# Reshaping a minibinder for ribosomal protein eL15

Our target is eL15, a protein of the large ribosomal subunit from Thermoplasma volcanium. The site we are looking at combines the helices near its N terminus with a nearby stretch of loop and helix, and it offers both hydrophobic and charged side chains.

Here is the target: MSFTNLYQEIREEWKSLKKSEIYDVEKSRMIGWRHGPSVVRLDHPTRIDRARALGYKSKDGFIVVRSRVRRGGSNREKIMGGRRPRRLAYNKLTRKKSLKLIAEERAADKYPNLEVLNSYYVGEDGLYKYYEVILVDKSHPNIYNDPHISWISEPQNTGRVYRGLTSAGYKVRGLRTGRKGSSKSRPSIRANGRLRR

And here is our starting minibinder, 84 residues long: SEYTEEELQEMREMIMDLMLLFFDQDEVLAEQMKEKRKYLRRIKAFRRELRRLVKNGASVEEINEEVQAFMKFRRKVREIKRQE

A model of the two together, with the target as the first chain:
Amino acid sequence: MSFTNLYQEIREEWKSLKKSEIYDVEKSRMIGWRHGPSVVRLDHPTRIDRARALGYKSKDGFIVVRSRVRRGGSNREKIMGGRRPRRLAYNKLTRKKSLKLIAEERAADKYPNLEVLNSYYVGEDGLYKYYEVILVDKSHPNIYNDPHISWISEPQNTGRVYRGLTSAGYKVRGLRTGRKGSSKSRPSIRANGRLRR
Amino acid sequence: SEYTEEELQEMREMIMDLMLLFFDQDEVLAEQMKEKRKYLRRIKAFRRELRRLVKNGASVEEINEEVQAFMKFRRKVREIKRQE
């Protein structure tokens, strides 16, 4: 028996669970989440499989928080005076932050000495979407000595969530469509037909 | 193939992480059961023992034994829940 074989066996057992059981557990969890603070530090990820796929490891220096964000209610000041759909769509073109990115920034705001690695969705109810945000202590030996994650300790990655450098940030900036992003988001006079934007 | 002790410890943590998915789900299930305190106590005991084995660098055989004991317990609990 190898650890790899054992891991695969456990993973297959997890995959065999019925969706109705998973839904009931998620609903029960959200009752408690709804009544707590908007950002809560967790003992371990709720979806550890997803967290590990995003780079999480169960050692000191990695921290996971749940960040709750209100659904809907995209706050865009109404442009009165006969605004047409074309103009409204133009205002939408400036792209507000996604809920996922908002959740990451709220987590980073509460933990200013930590860097956001990534985040993932864990559920929603009628009022909120819930994300878990992976935060990393760049000053911890487990982080700056680990070649797979030590890049996050470099000064150019300071405040990466606010600079749009997380996966959610790249998506909001349009850098995930097609071949590495929309043609309008690519820097080039020729690629964009002249405007520097 | 040959793995370093660091790689082996990472594999142990990966197994623990998957098992946390089961422990968390089964705790929610146990809260809905007639003998909830009994089942919650046993789930927490399994979680604590597996964490101890992982922290102490236990062999795959030792970890598998604990995992299989929990899976057997979990199947019994799910059968009882179905009858309730």

The binder meets the site with its first and third helices. All the structures and binding effects I describe come from computer prediction, not from laboratory measurement. We compare each variant with the baseline, the best design so far, and carry its mutations forward only if it does better.

## E10Y+M11Y+I15Y

We begin in the binder's first helix. Glu10 forms a salt bridge with target Arg52, Met11 touches target Phe3, and Ile15 lies against target Phe3, Leu6 and Tyr7. In the prediction, E10Y+M11Y+I15Y seems to diminish affinity sharply. No reliable binding arrangement emerges, so I can only suggest that the bulky rings crowd the interface.

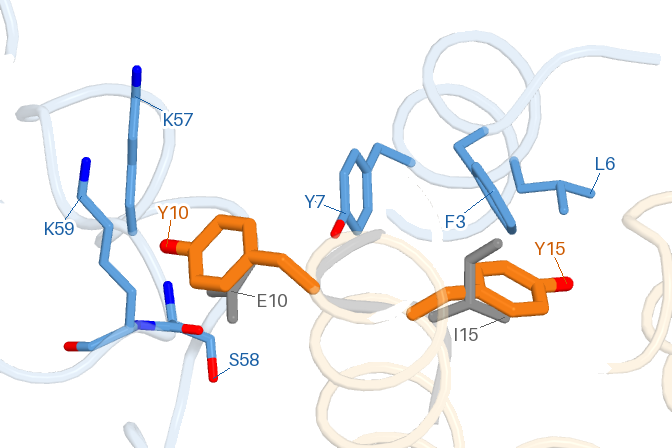
I15Y and E10Y near target Phe3, Leu6, Tyr7 and Lys57, with the old binder overlaid on the new pose; old side chains are gray, new ones orange and target residues blue. Only one of the repeated predictions is pictured each time, with dashes for its possible hydrogen bonds; only those that persist from model to model count as bonds in the text.

## Q25F+R74Q

Binder Gln25 rests on target Trp14 and Val25, while Arg74, in the third helix, grazes target Glu13 and Leu17. Introduced into the binder, Q25F+R74Q gives a predicted affinity that is improved, and this becomes our baseline. Phe25 keeps the old partners and adds target Leu17, Glu21 and Ile22; Gln74 stays peripheral. The ring probably covers this largely hydrophobic patch more fully, though we cannot separate the two mutations.

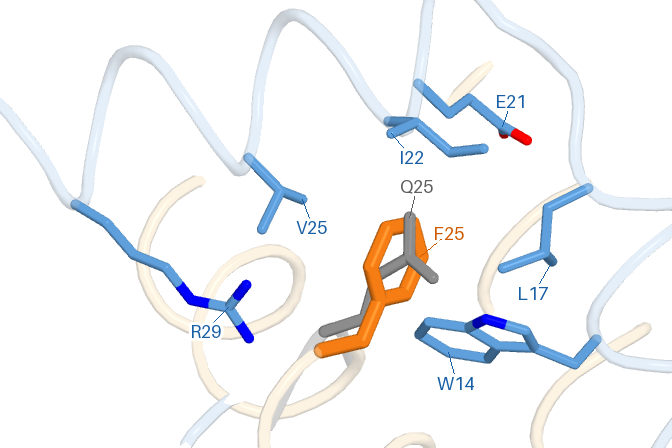
Q25F among target Trp14, Leu17, Glu21, Ile22 and Val25.

## F25Q+A58W

Now binder Phe25 returns to glutamine, and Ala58, a loop residue just brushing target Phe3, becomes tryptophan. This binder is expected to bind far less avidly than the baseline. Its placement on the target is uncertain. Losing the ring, adding bulk to the loop, or both could be responsible.

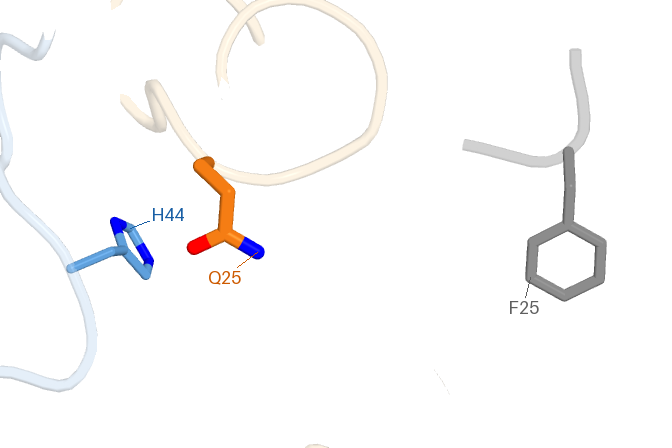
F25Q with target His44, the old binder overlaid on the new pose.

## L21E+F25S+R82K

Binder Leu21 touches target Trp14, Arg47 and Ile48, Phe25 covers its patch, and Arg82 pairs with target Glu21. The modelled complex holds together much less tightly than the baseline. Binder Glu21 hydrogen-bonds to the backbone of target Ile48 but sits near the negative Asp49. Ser25 retains only target Trp14, while Lys82 preserves the salt bridge. Charge repulsion and lost hydrophobic contact are plausible causes.

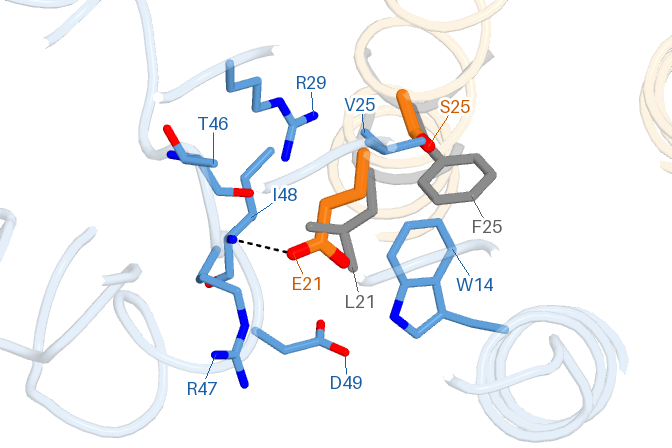
L21E and F25S beside target Trp14, Val25, Arg47, Ile48 and Asp49.

## R12W+N64L

Binder Arg12 leans on target Phe3, and Asn64, in the third helix, on target Leu6. R12W+N64L seems to diminish computed affinity greatly. Leu64 adds target Met1, but Trp12 finds no stable partner, and binder Ile15 leaves target Leu6 and Tyr7 for Phe3. That suggests a disturbed fit along the first helix.

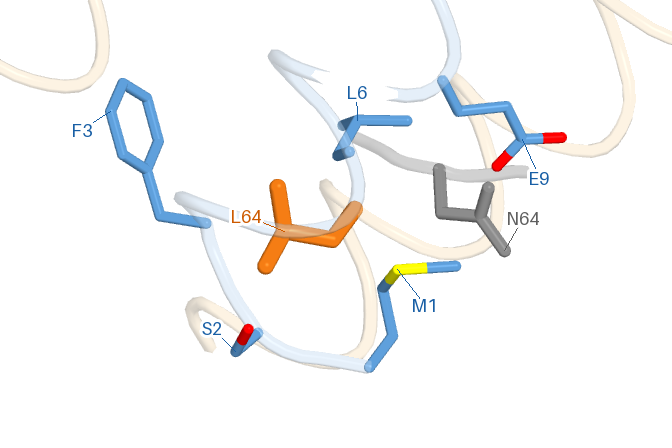
N64L beside target Met1, Phe3, Leu6 and Glu9.

## L18I+F25T+N64E

Here we change binder Leu18, which contacts target Tyr7, Ile10 and Arg11, together with Phe25 on its patch and Asn64 on target Leu6. The mutations give a predicted affinity that is roughly conserved, so the baseline stays. Ile18 keeps the same partners, Thr25 holds only target Trp14 and Val25, and Glu64 gains target Met1 while approaching the like-charged Glu9. Binder Phe22 now reaches target Leu17, perhaps compensating. Notice that a ring at 25 is dispensable in this combination.

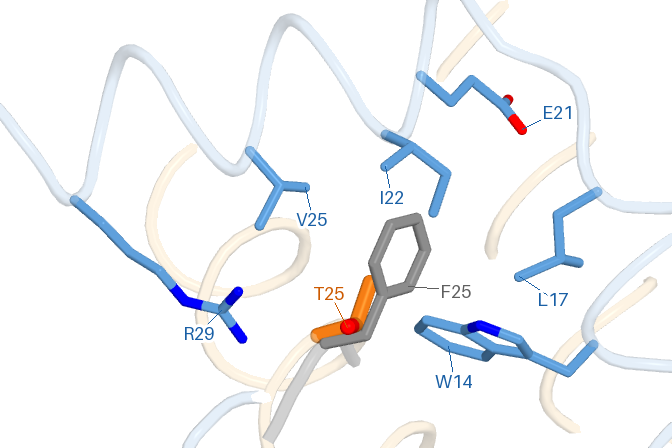
F25T among target Trp14, Leu17, Ile22 and Val25.

## I63Y+R75Q

On the binder's third helix, Ile63 touches target Phe3, and Arg75 makes a salt bridge with target Glu13. We expect the binder with I63Y+R75Q to bind slightly less avidly than the baseline. Tyr63 adds target Leu6, but Gln75 hardly reaches Glu13. Weakening that polar contact may outweigh the added packing.

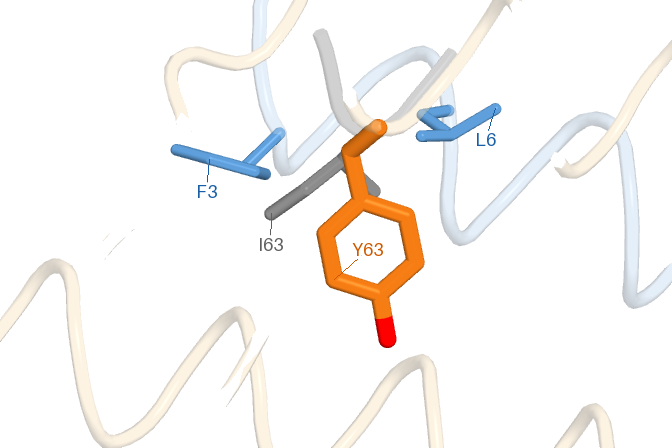
I63Y beside target Phe3 and Leu6.

## L21Q+F25L+F46Y

Binder Leu21 and Phe25 both lie against target Trp14, whereas Phe46, in the second helix, has no lasting target contact. This variant's modelled complex is less tight than the baseline's. Gln21 hydrogen-bonds to the backbone of target Ile48 and Asp49, Leu25 reaches only target Trp14 and Val25, and Tyr46 remains unengaged. Reduced coverage of the patch may contribute, although the threonine variant tolerates a similar loss.

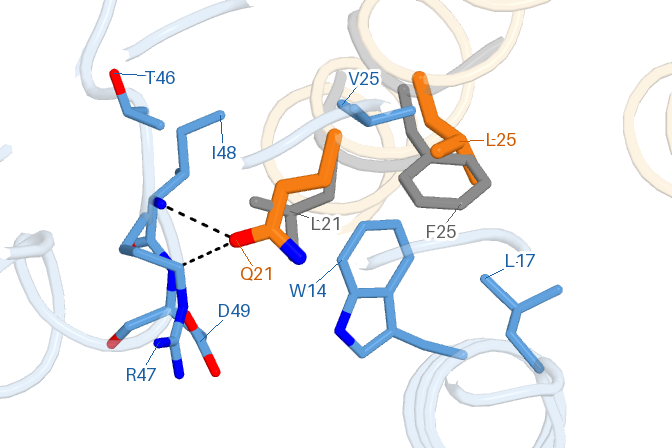
F25L and L21Q near target Trp14, Val25, Ile48 and Asp49.

## L20F+R75Y

Binder Leu20 sits against target His44, and Arg75, as we have seen, pairs with target Glu13. L20F+R75Y seems to leave predicted affinity about intact, and we keep the baseline. Phe20 lets go of His44, while Tyr75 both touches and hydrogen-bonds to Glu13. Perhaps a hydrogen bond can stand in for the salt bridge.

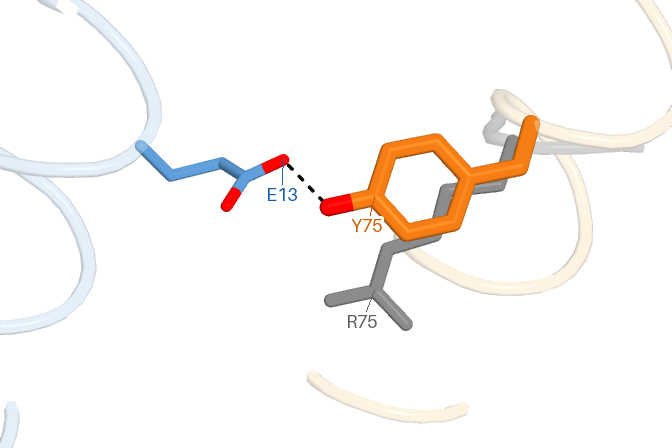
R75Y beside target Glu13.

## I15W+N64I+R82K

Binder Ile15 nestles among target Leu6, Tyr7 and Ile10; Asn64 touches target Leu6, and Arg82 target Lys18 and Glu21. Introduced together, these mutations give a computed affinity that is severely compromised. There is no dependable pose to inspect. As in the tyrosine variant, a large ring at 15 is a suspect, but neither variant isolates it.

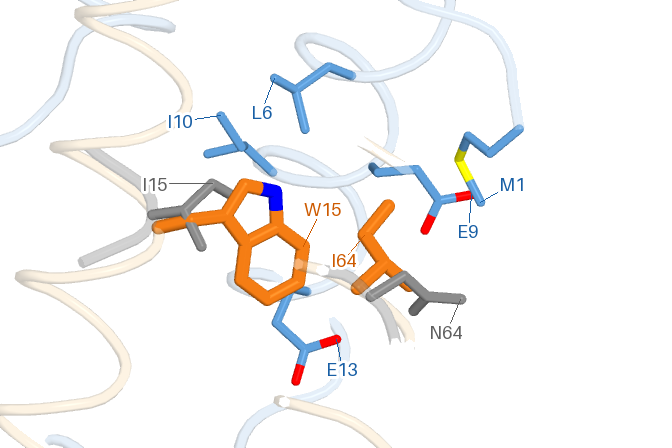
I15W and N64I near target Met1, Leu6 and Ile10, the old binder overlaid on the new pose.

## L21Q+F22H+M71F

Binder Leu21 contacts target Trp14, Arg47 and Ile48. Binder Phe22 and Met71 share target Ile10 and Glu13, with Phe22 also on Trp14. The binder with L21Q+F22H+M71F is predicted to bind more avidly than the baseline, and replaces it.

Gln21 hydrogen-bonds to the backbone of target Ile48 and Asp49, and to the Asp49 side chain. His22 hydrogen-bonds to the backbone of target Ile10 while staying against Glu13 and Trp14, and Phe71 keeps the methionine's partners. The likely benefit is added hydrogen bonding with most packing preserved. Since L21Q also appears in a losing variant, the credit belongs to the combination.

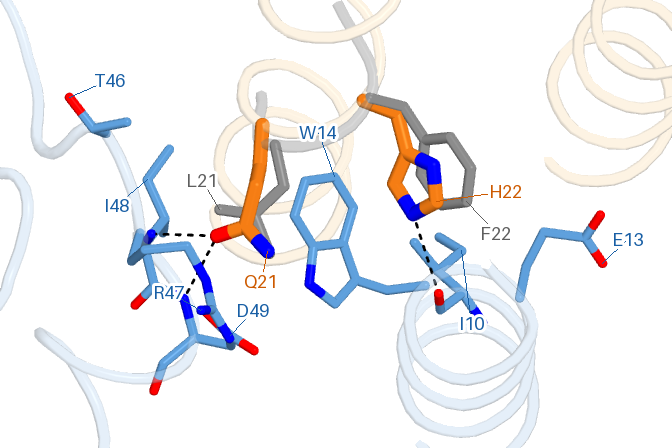
L21Q and F22H among target Ile10, Glu13, Trp14, Ile48 and Asp49.

## Q21L+Q68K

Next, binder Gln21, with those hydrogen bonds, returns to leucine, and Gln68, hydrogen-bonded to target Glu9, becomes lysine. The computed complex binds less tightly than the baseline. Leu21 packs without hydrogen bonds, Lys68 only skims Glu9, and binder Arg75 loses its bridge to target Glu13. These polar losses may explain the drop, despite new salt bridges from binder Glu10.

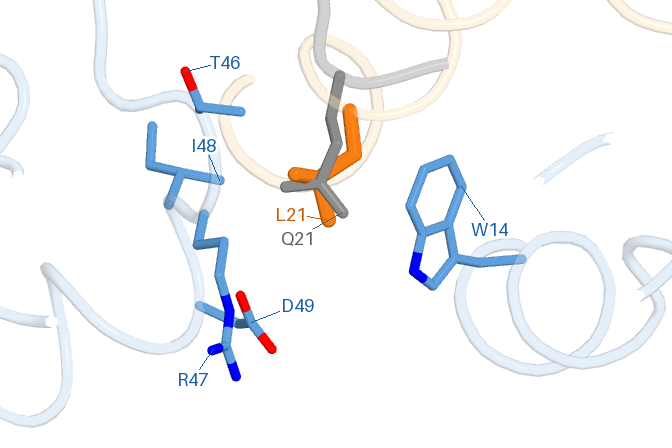
Q21L beside target Trp14, Arg47, Ile48 and Asp49.

## I15V+L20N

Binder Ile15 still touches target Leu6, Tyr7 and Ile10, and Leu20 target His44. I15V+L20N seems to enhance predicted affinity, giving us a new baseline. Val15 keeps Leu6 and Tyr7, and Asn20 keeps His44. Binder Gln21 settles against target Ile48 and gives up its hydrogen bonds to Asp49. A smaller residue at 15 might ease the fit, but the contacts do not clearly explain the gain.

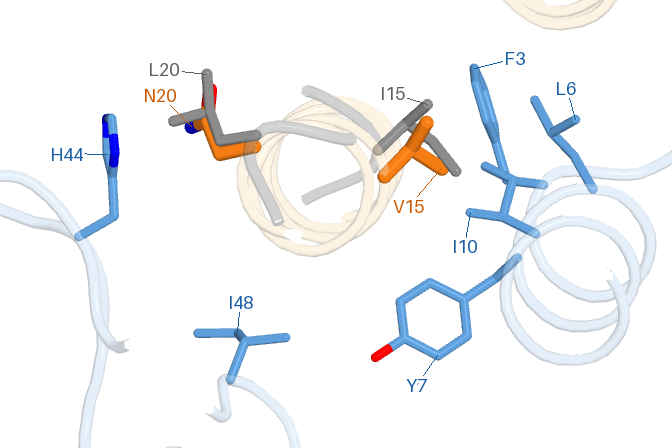
I15V and L20N near target Leu6, Tyr7, Ile10 and His44.

## M14I+N20T+A58F

Binder Met14 spans target Tyr7 and Arg52, Asn20 touches target His44, and Ala58 lies just within reach of target Phe3. Introduced into the binder, these mutations give a modelled affinity that is greatly reduced. Ile14 loses Arg52, Thr20 keeps His44, and Phe58 finds no consistent partner. Binder Leu18 also loses target Ile10 and Arg11, and Gln21 its backbone hydrogen bond, so the first helix may sit less snugly.

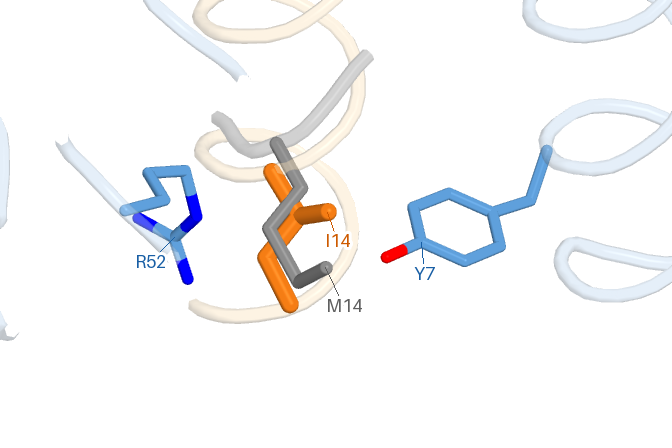
M14I beside target Tyr7 and Arg52.

## I15V+L20N+L21Q+F22H+Q25F+M71F+R74Q

Our best design is the I15V+L20N variant, which inherits Q25F+R74Q and L21Q+F22H+M71F. It is predicted to bind far better than the start, with a confidently modelled interface.

Here is its sequence: SEYTEEELQEMREMVMDLMNQHFDFDEVLAEQMKEKRKYLRRIKAFRRELRRLVKNGASVEEINEEVQAFFKFQRKVREIKRQE

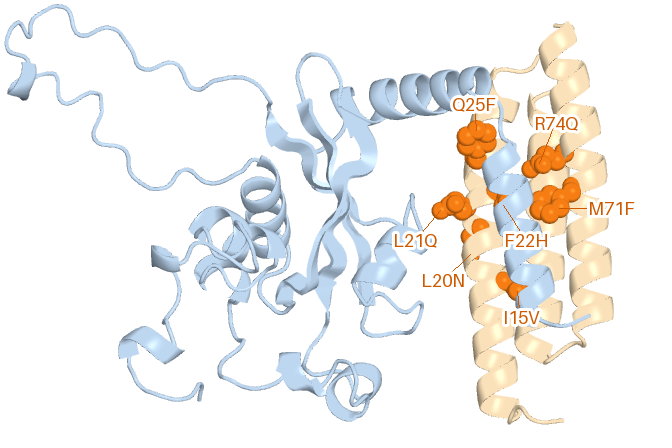
The whole final complex, with the target pale blue, the binder pale orange and side chains that differ from the start as orange spheres.

So what does this target want? The predictions favor a first helix that lays hydrophobic side chains, including Met14, Val15 and Leu18, against target Leu6, Tyr7 and Ile10. Binder Asp17 pairs with target Arg52, though no mutation tests it. Around target Trp14, they favor glutamine at 21 and histidine at 22, which both pack and hydrogen-bond to the target backbone, in company with phenylalanine at 71. Phenylalanine at 25 covers the neighboring patch most fully, although threonine serves in one combination, and asparagine fits at 20. On the third helix, they favor polar partners at 68 and 75 for target Glu9 and Glu13.

The predictions disfavor variants with large aromatics at binder positions 12, 15 or 58, an acid at 21 beside target Asp49, or isoleucine at 14. Each of those comes with other mutations, so take them as warnings drawn from combinations.